Student: The target is carbonic anhydrase from Diaporthe: MAPLKRDTPNRREMLLRNKRYVSARPKTMGKLPMPPSKKYLIVTCMDTRIDPAQAFGINVGEAHVIRNAGGSCVSALRDIIISTHFLGVKEVFIIKHKDCEMKLLNSQEKPIMQQLYPEHIVCPGASSVTDMQWHDFECPYAAVRKDWWFVQNHPAIRAADPNKPERDIIIHGFVYDPETGELDEVPPRVDPSQNPIPGSQPNGDDPAPTTGTGG

The starting minibinder is: MSWLNFNEKEQEITIEFLDGFVRFLMDEGESPREAVDTVLEYVRLSGFTNSFVEKANKSLDELLKELQ

Modelled complex:
């Protein structure tokens, strides 16, 4: 029998696999509480080569998994706040990956962006959207450290009240290698004196900007 | 669309946080302009009210003048 136009192969496969899952599903999964039992969350990339449950050993009910383009903590900020403030999460894992696919984005996305923002997308030195550098050279370790600092010091995540240190969270940073499946831990800041700085800077606050491209 | 509404004290703490973020990014190698532009983008994406975004923009513009 020929399938209806809305009856796609992916629709049929998902429904079939779900029926098999229901038949084999442990009855205890219907009793799992909503808050994550291991009290941690993961922010990672939506890249399909990453399977967080298998690669990071997460059983159902144990942890929140937040996925977006690039594994961005600013994009996940609202979810992080909900998890840490309302659902008991005390640890945040920032997991970015090697071989970021931004420079391998197919030509479909780049032409769409060029159509929408022809004058505003082109940065200095680029002649078109296809000539733009799409984070293809950003070090994933530096990207983890940037998001780490952002989360660790964010006023909406950490309590502003020094009398409530129990609201502090622990942050871990990793870079996942999609070729080998290995996690490479990003070390904590090497500053021997302190935990992450809550909005303050070291001494020497007057750099003398003189020349430059106005970067 | 705003979803993060801070009172006056929380806004002051957040302004100090944004200043610290600019300085952290400069320590990581960004120019003052690059660092401020990055922090402004984070503010825009963070769900703050329009009034706070204006306040943050003004504070960061003043910081950029100091750093240049």
């Amino acid at each position: 029998m020929a399938p209806l136009k809305r009856d796609t192969p992916n629709r049929r496969e998902m429904l079939l696999r779900n029926k098999r899952y229901v038949s084999a599903r442990p009855k205890t999964m219907g009793k799992l509480p909503m808050p994550p039992s291991k009290k941690y969350l993961i922010v990672t990339c939506m890249d399909t080569r990453i399977d967080p449950a298998q690669a990071f050993g997460i059983n159902v009910g144990e942890a929140h998994v937040i996925r977006n383009a690039g594994g961005s903590c600013v994009s996940a900020l609202r979810d992080i706040i909900i998890s840490t403030h309302f659902l008991g999460v005390k640890e945040v894992f920032i997991i970015k990956h090697k071989d970021c696919e931004m420079k391998l984005l197919n030509s479909q996305e780049k032409p769409i962006m060029q159509q929408l923002y022809p004058e505003h997308i082109v940065c200095p030195g680029a002649s078109s959207v296809t000539d733009m550098q799409w984070h293809d050279f950003e070090c994933p370790y530096a990207a983890v450290r940037k998001d780490w600092w952002f989360v660790q010091n964010h006023p909406a995540i950490r309590a502003a009240d020094p009398n409530k240190p129990e609201r502090d969270i622990i942050i871990h940073g990793f870079v996942y290698d999609p070729e080998t499946g290995e996690l490479d831990e990003v070390p904590p800041r090497v500053d021997p004196s302190q935990n992450p700085i809550p909005g303050s800077q070291p001494n020497g606050d007057d750099p003398a900007p003189t020349t430059g491209t106005g970067g | 669309m705003s979803w993060l509404n801070f009172n006056e004290k929380e806004q002051e703490i957040t302004i100090e946080f944004l200043d610290g973020f600019v300085r952290f990014l400069m320590d990581e190698g960004e120019s003052p302009r690059e660092a401020v532009d990055t922090v402004l983008e984070y503010v825009r994406l963070s769900g703050f009210t329009n009034s706070f975004v204006e306040k943050a923009n003004k504070s960061l513009d003043e910081l950029l003048k100091e750093l240049q």

Tutor: Every structure and binding effect discussed here is computed, not measured.

Student: The first candidate mutates the binder with Gly20→Arg, Leu25→Val and Glu28→Asp. What happens?

Tutor: It is predicted to bind more tightly and becomes the baseline. All three mutations lie in helix 1. Glu28 forms a salt bridge with target Arg145; in a shifted pose, the shorter Asp28 pairs with both Arg145 and Arg189. Arg20 lies against target Trp149, which glycine only grazes, and Val25 keeps leucine's contact with target Lys146. Binder Phe24 and Thr38 also gain contacts, with target Arg145 and Lys146 respectively. Better charge pairing and packing plausibly share the credit.

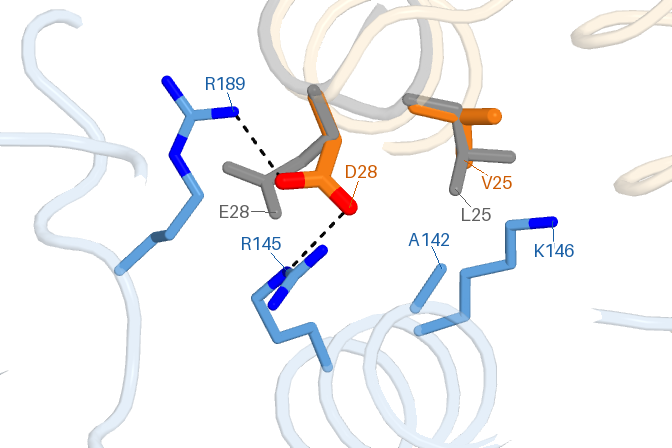
Glu28→Asp and Leu25→Val near target Arg145, Lys146 and Arg189, with the old binder laid onto the new pose, old side chains gray, new ones orange and target residues blue. Here and below, any dashes link polar atoms that lie close in one sampled model; the text follows the consensus of the predictions, so the two can differ.

Student: From that baseline, what about Arg20→Gly, Val25→Leu and Asp27→Ala?

Tutor: The candidate is far less likely to bind, by the model, and has no reliable pose. Two mutations restore starting residues beside target Trp149 and Lys146, while alanine removes Asp27's salt bridge to target Arg189. These helix 1 changes may add up.

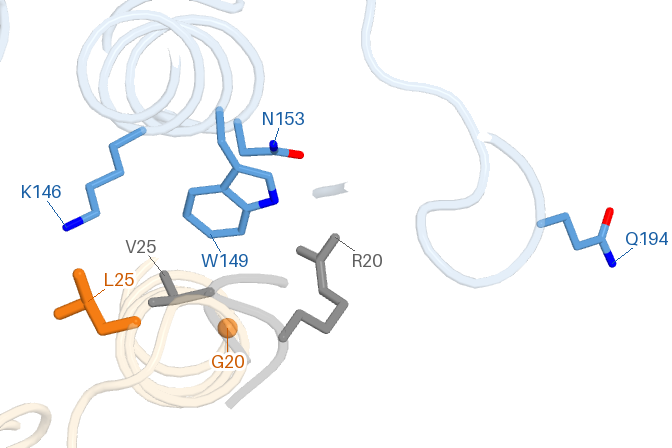
Arg20→Gly and Val25→Leu beside target Lys146 and Trp149.

Student: And Thr14→Ala with Asp27→Ser?

Tutor: Predicted binding is about the same, so the baseline stays. Either residue at binder position 14 only brushes target Pro155. Ser27 replaces the salt bridge to target Arg189 with a hydrogen bond, and binder Arg20 gains one to target Asn153. A charge at position 27 seems dispensable.

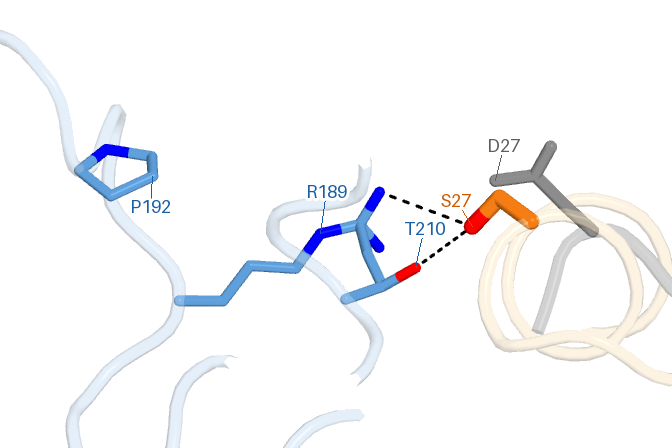
Asp27→Ser near target Arg189 and Pro192.

Student: What do Arg20→His and Phe21→Tyr do?

Tutor: The modelled interaction gets much weaker, with no dependable placement. In the baseline both residues touch target Trp149, and Phe21 also meets target Lys146 and Phe150. Tyrosine's hydroxyl may suit that largely nonpolar patch poorly, though the shorter histidine could also contribute.

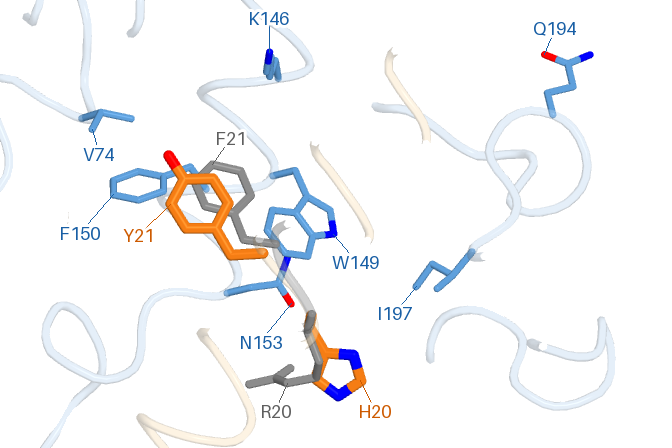
Phe21→Tyr and Arg20→His by target Lys146, Trp149 and Phe150.

Student: How about Trp3→Glu, Thr14→Leu and Leu45→Phe?

Tutor: This candidate is predicted to bind far more weakly, and its pose is uncertain. The baseline's loop residue Trp3 rests on target Leu77, Arg78 and Ile81, while Leu45, in helix 2, meets target Val74. Charge near hydrophobic side chains and extra bulk are plausible costs; Leu14, near target Pro155, cannot be excluded either.

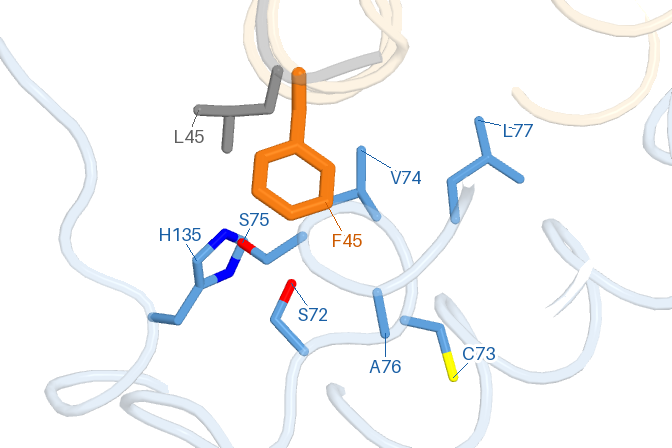
Leu45→Phe overlaid on the baseline pose, near target Val74 and Leu77.

Student: What follows from Trp3→Phe, Tyr42→Leu and Arg44→Trp?

Tutor: Binding becomes much less likely, by the model, and no clear pose emerges. Tyr42, in helix 2, sits against target Val74 and Phe150 and hydrogen-bonds to target Asp147. Leucine lacks both ring and hydroxyl, making it a suspect. The candidate also shrinks Trp3 and replaces Arg44, which has no lasting target contact.

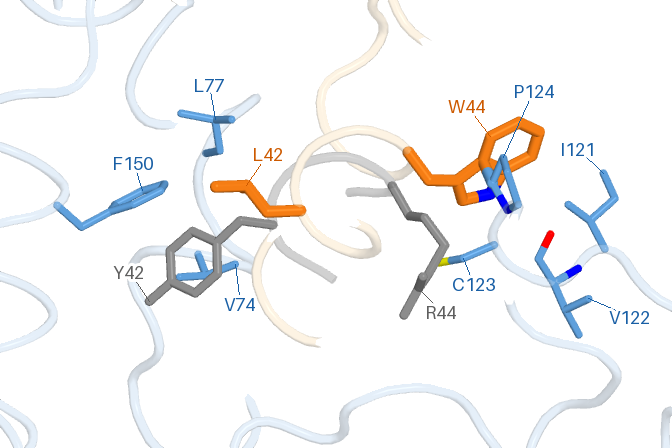
Tyr42→Leu and Arg44→Trp with target Val74, Pro124 and Phe150.

Student: Suppose Trp3→Phe comes with Thr14→Ala and Arg44→Ala?

Tutor: The modelled interaction is essentially unchanged, and the baseline stands. Phe3 retains target Leu77 and Arg78 but loses Ile81. Ala14 still skims target Pro155, Ala44 stays off the interface, and binder Ile13 loses its Pro155 contact. Since Phe3 is tolerated here, the previous loss more likely involves Leu42 or Trp44.

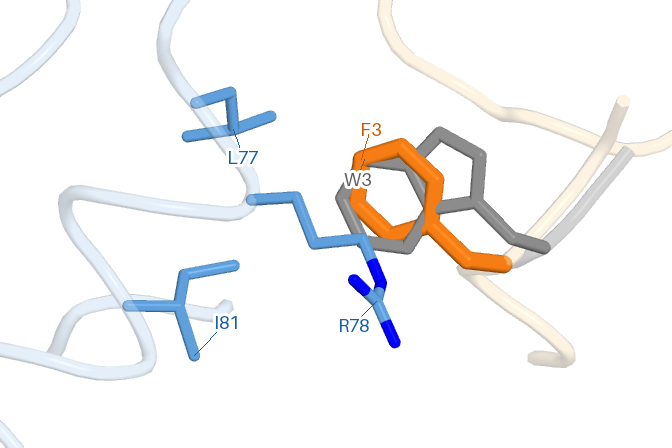
Trp3→Phe near target Leu77, Arg78 and Ile81, with the old binder laid onto the new pose.

Student: What about Ile13→Met, Glu30→Asp and Leu45→Pro?

Tutor: Predicted binding is far weaker. The pose shifts, and Met13 lacks isoleucine's contact with target Pro155. Asp30 preserves the loop's salt bridge to target Lys146, and Pro45 still touches target Val74. Proline could strain helix 2, since it cannot donate a backbone hydrogen bond, but the contacts alone hardly explain so large a drop.

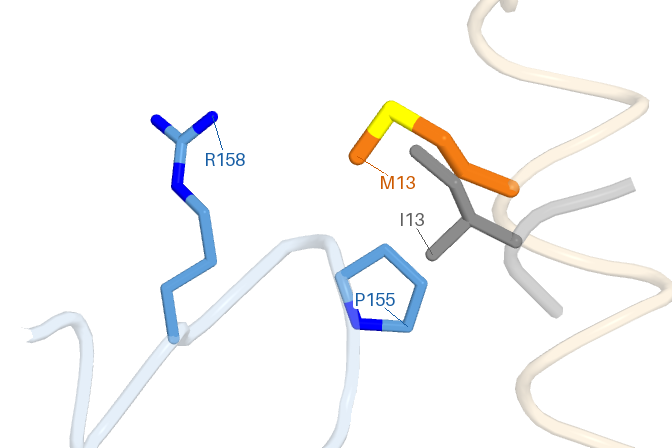
Ile13→Met near target Pro155 and Arg158.

Student: And Leu4→Phe, Phe6→His and Phe21→His?

Tutor: By the model, this one is far less likely to bind, with no trustworthy pose. In the baseline's opening loop, Leu4 grazes target Leu77, His154 and Ala156, and Phe6 rests on target Pro155. The histidines make both that contact and Phe21's site by target Trp149 and Phe150 more polar, which probably undermines hydrophobic packing.

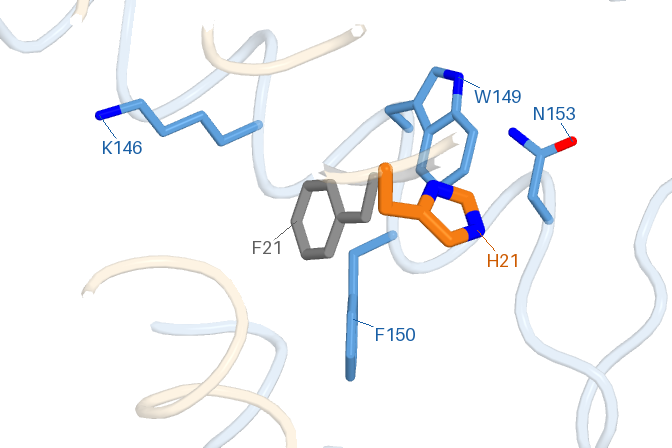
Phe21→His overlaid on the baseline pose, beside target Lys146, Trp149 and Phe150.

Student: How does Arg20→Gly with Asp28→Ala fare?

Tutor: The modelled interaction weakens sharply, leaving the pose unresolved. Glycine gives up arginine's packing against target Trp149, and alanine cannot form aspartate's salt bridges to target Arg145 and Arg189. Either loss could matter.

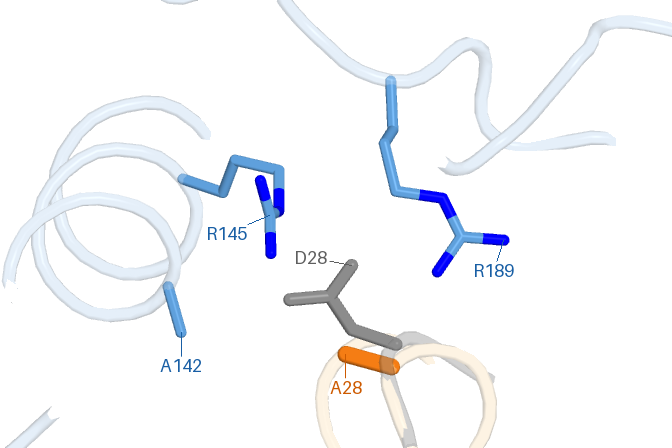
Asp28→Ala overlaid on the baseline pose, near target Arg145 and Arg189.

Student: What if the mutations are Phe17→Ser and Asp28→Ser?

Tutor: The candidate is predicted to bind much more weakly and cannot be placed reliably. Phe17, in helix 1, nestles among target Trp149, Phe150, Asn153, His154 and Pro155. Serine presumably cannot fill that space, although Asp28's charge disappears at the same time.

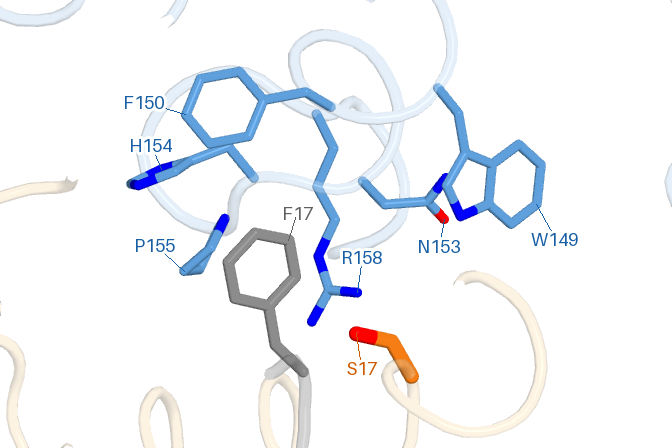
Phe17→Ser among target Trp149, Phe150, His154 and Pro155.

Student: And Tyr42→Gln with Arg44→Tyr?

Tutor: Binding is far less likely, by the model, without a settled pose. Glutamine can hydrogen-bond but offers no ring to target Val74 and Phe150. Arg44 has no stable contact to lose, which points toward Tyr42. Still, both candidates replacing Tyr42 also put an aromatic at position 44, so the effects remain entangled.

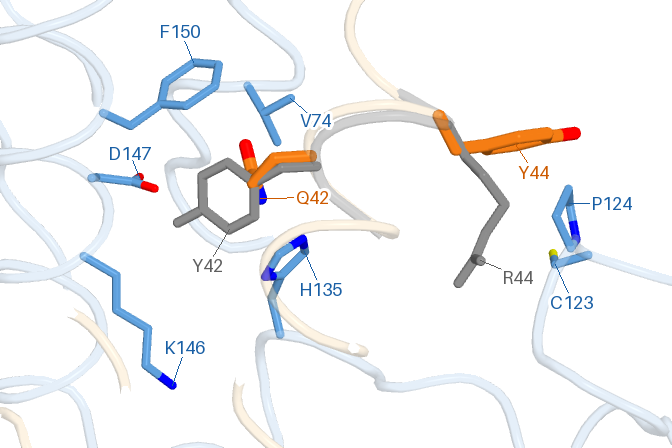
Tyr42→Gln and Arg44→Tyr overlaid on the baseline pose, with target Val74, Asp147 and Phe150.

Student: What comes of Phe21→Ile and Asp28→Gln?

Tutor: The modelled interaction gets far weaker. The binder adopts a different pose, with Ile21 against target Ile81, His85 and Phe86 instead of Lys146, Trp149 and Phe150. Neutral Gln28 finds no steady partner in place of the target arginines. The ring and charge together may help position helix 1.

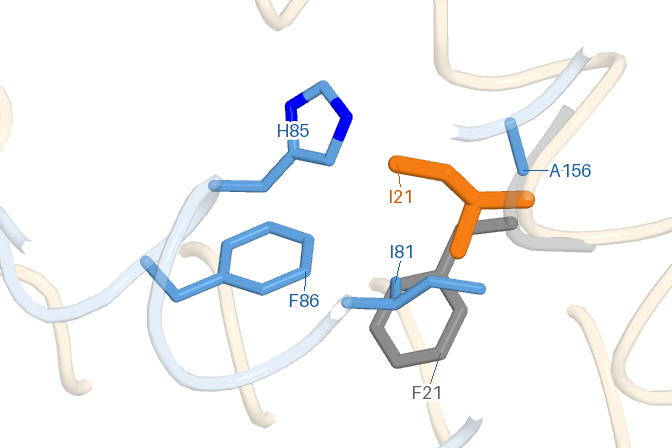
Phe21→Ile near target Ile81, His85 and Phe86, with the old binder laid onto the new pose.

Student: How about Glu41→Tyr and Ser46→Ala, in helix 2?

Tutor: Much weaker binding is predicted, with no convincing pose. In the baseline, Glu41 contacts target Gln133, while Ser46 lightly touches target Val74, Leu77 and Phe150. Such modest contacts do not explain the size of the loss.

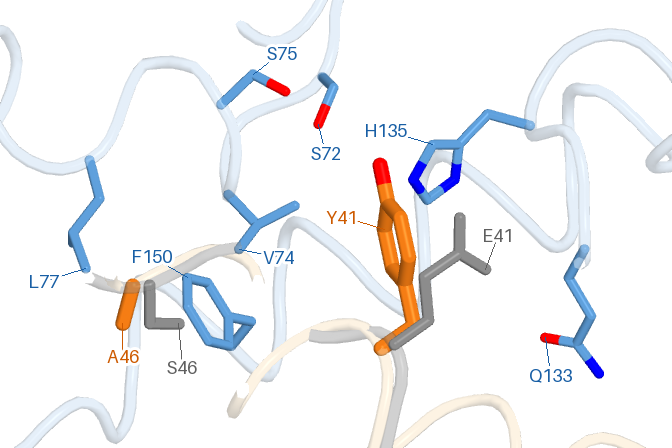
Ser46→Ala and Glu41→Tyr overlaid on the baseline pose, near target Val74, Gln133 and Phe150.

Student: What about Phe17→Tyr and Phe24→Tyr?

Tutor: The candidate is much less likely to bind, by the model. Tyr17 trades packing against target Phe150 for a hydrogen bond to its backbone. Tyr24 keeps phenylalanine's contacts with target Arg145, Trp149 and Arg189 and adds hydrogen bonds to both arginines, while binder Phe21 loses target Lys146. Stripping water from the hydroxyls may cost more than the new bonds repay.

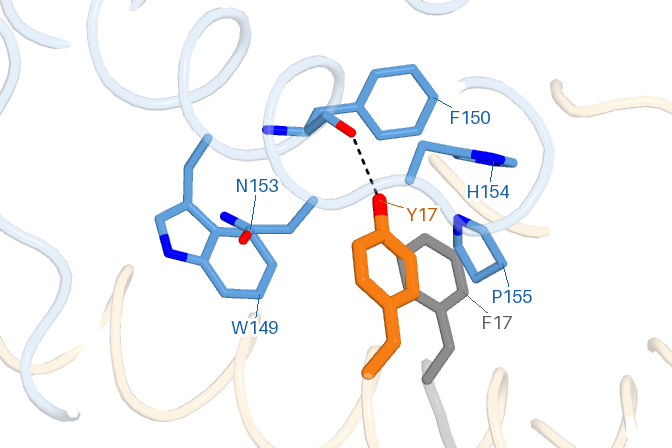
Phe17→Tyr among target Trp149, Phe150, Asn153, His154 and Pro155.

Student: And Asp27→Ser with Phe48→Tyr?

Tutor: The modelled interaction gets stronger, and both mutations enter the baseline. In place of aspartate's salt bridge, Ser27 makes hydrogen bonds with target Arg189, including one involving backbone, and rests against target Pro192. Loop residue 48 only grazes target His154, before and after. Ser27 brings no predicted gain alongside Ala14, so Tyr48 may contribute, though its contacts do not show how.

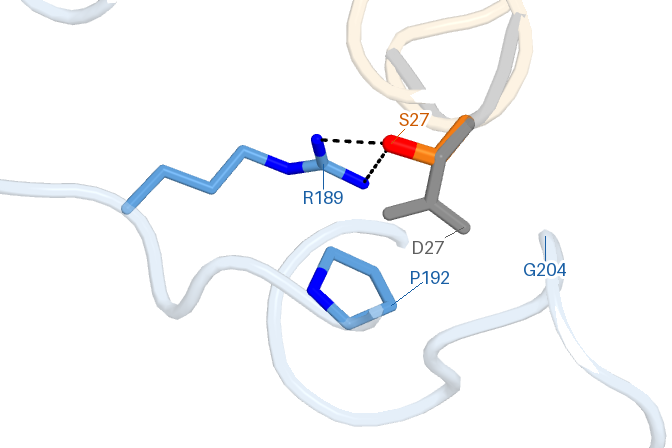
Asp27→Ser near target Arg189 and Pro192, with the old binder laid onto the new pose.

Student: From there, what do Phe24→Arg and Asp28→Ser do?

Tutor: The binder is predicted to bind far more weakly, and its placement is unclear. Phe24 normally lies against target Arg145, Trp149 and Arg189, and Asp28 pairs with those same arginines. Adding positive charge while removing negative charge probably creates repulsion.

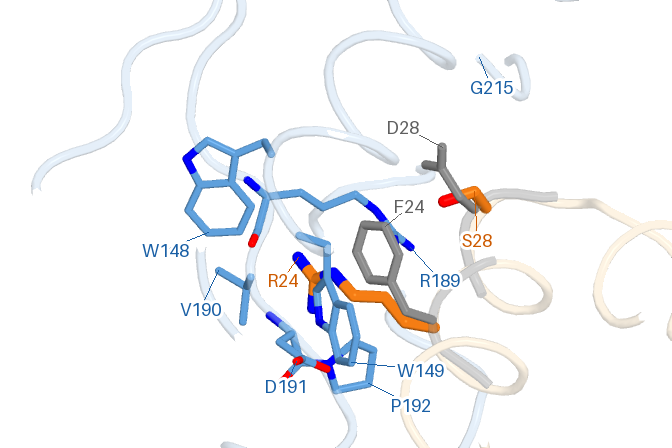
Phe24→Arg and Asp28→Ser overlaid on the baseline pose, near target Trp149 and Arg189.

Student: What happens with Trp3→Phe, Thr14→Leu and Leu40→Lys?

Tutor: The modelled interaction becomes much weaker. Binder positions 3 and 14 lose faint contacts with target Ile81 and Pro155. As the pose shifts, binder Phe21 and Val25 leave target Lys146, and Ser27 leaves target Pro192. Position 40 has no steady target contact either way, so lysine might disturb the binder's own packing at helix 2. Leu14, present in another much weaker candidate, is also suspect.

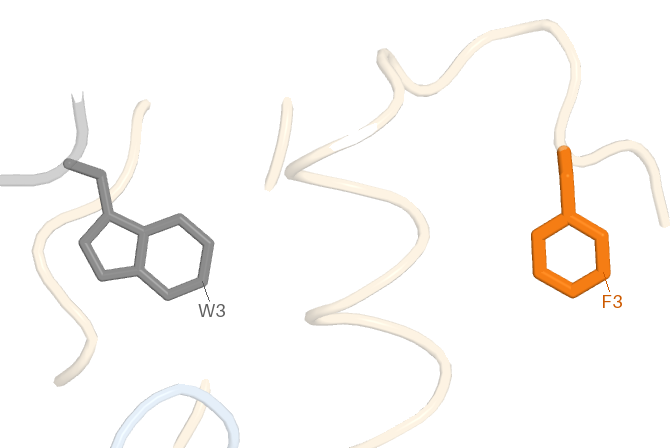
Trp3→Phe, with the old binder laid onto the new pose.

Student: Which design is best overall?

Tutor: The baseline carrying Gly20→Arg, Leu25→Val, Asp27→Ser, Glu28→Asp and Phe48→Tyr. It is predicted to bind far more tightly than the start, with a confidently modelled interface. Its sequence is: MSWLNFNEKEQEITIEFLDRFVRFVMSDGESPREAVDTVLEYVRLSGYTNSFVEKANKSLDELLKELQ

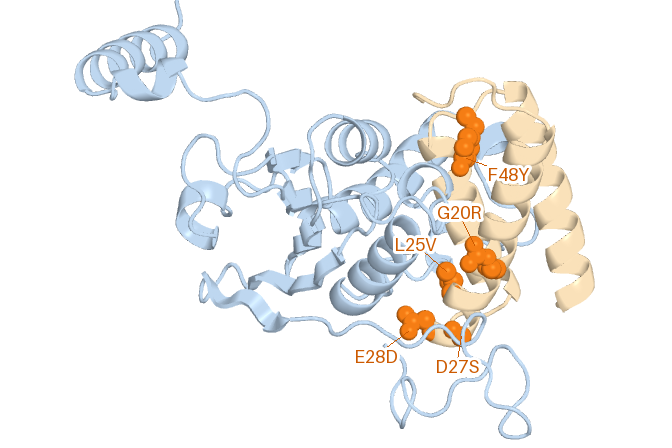
The whole final complex, with the target pale blue, the binder pale orange and side chains that differ from the start as orange spheres.

Student: So what does this target want from a binder?

Tutor: The predictions favor a nonpolar aromatic face on helix 1. Binder Phe17, Phe21 and Phe24 gather around target Trp149, with the first two also reaching target Phe150. Arg20 adds a long side chain against that tryptophan, and Ile13 meets target Pro155.

They also favor acidic and polar partners for the target's basic residues: binder Asp28 for Arg145 and Arg189, Ser27 for Arg189, and Glu30 for Lys146, against which binder Val25 and Thr38 also pack. On helix 2, Tyr42 supplies a ring for target Val74 and Phe150 and a hydrogen bond to target Asp147, with Leu45 adding hydrophobic contact nearby.

Binder positions 14 and 44 appear to tolerate alanine. The predictions argue against making the three phenylalanines smaller or more polar, even by a hydroxyl, and against neutralizing Asp28, removing Tyr42's ring or putting proline in helix 2. Because the mutations come in groups, each of these preferences is an inference.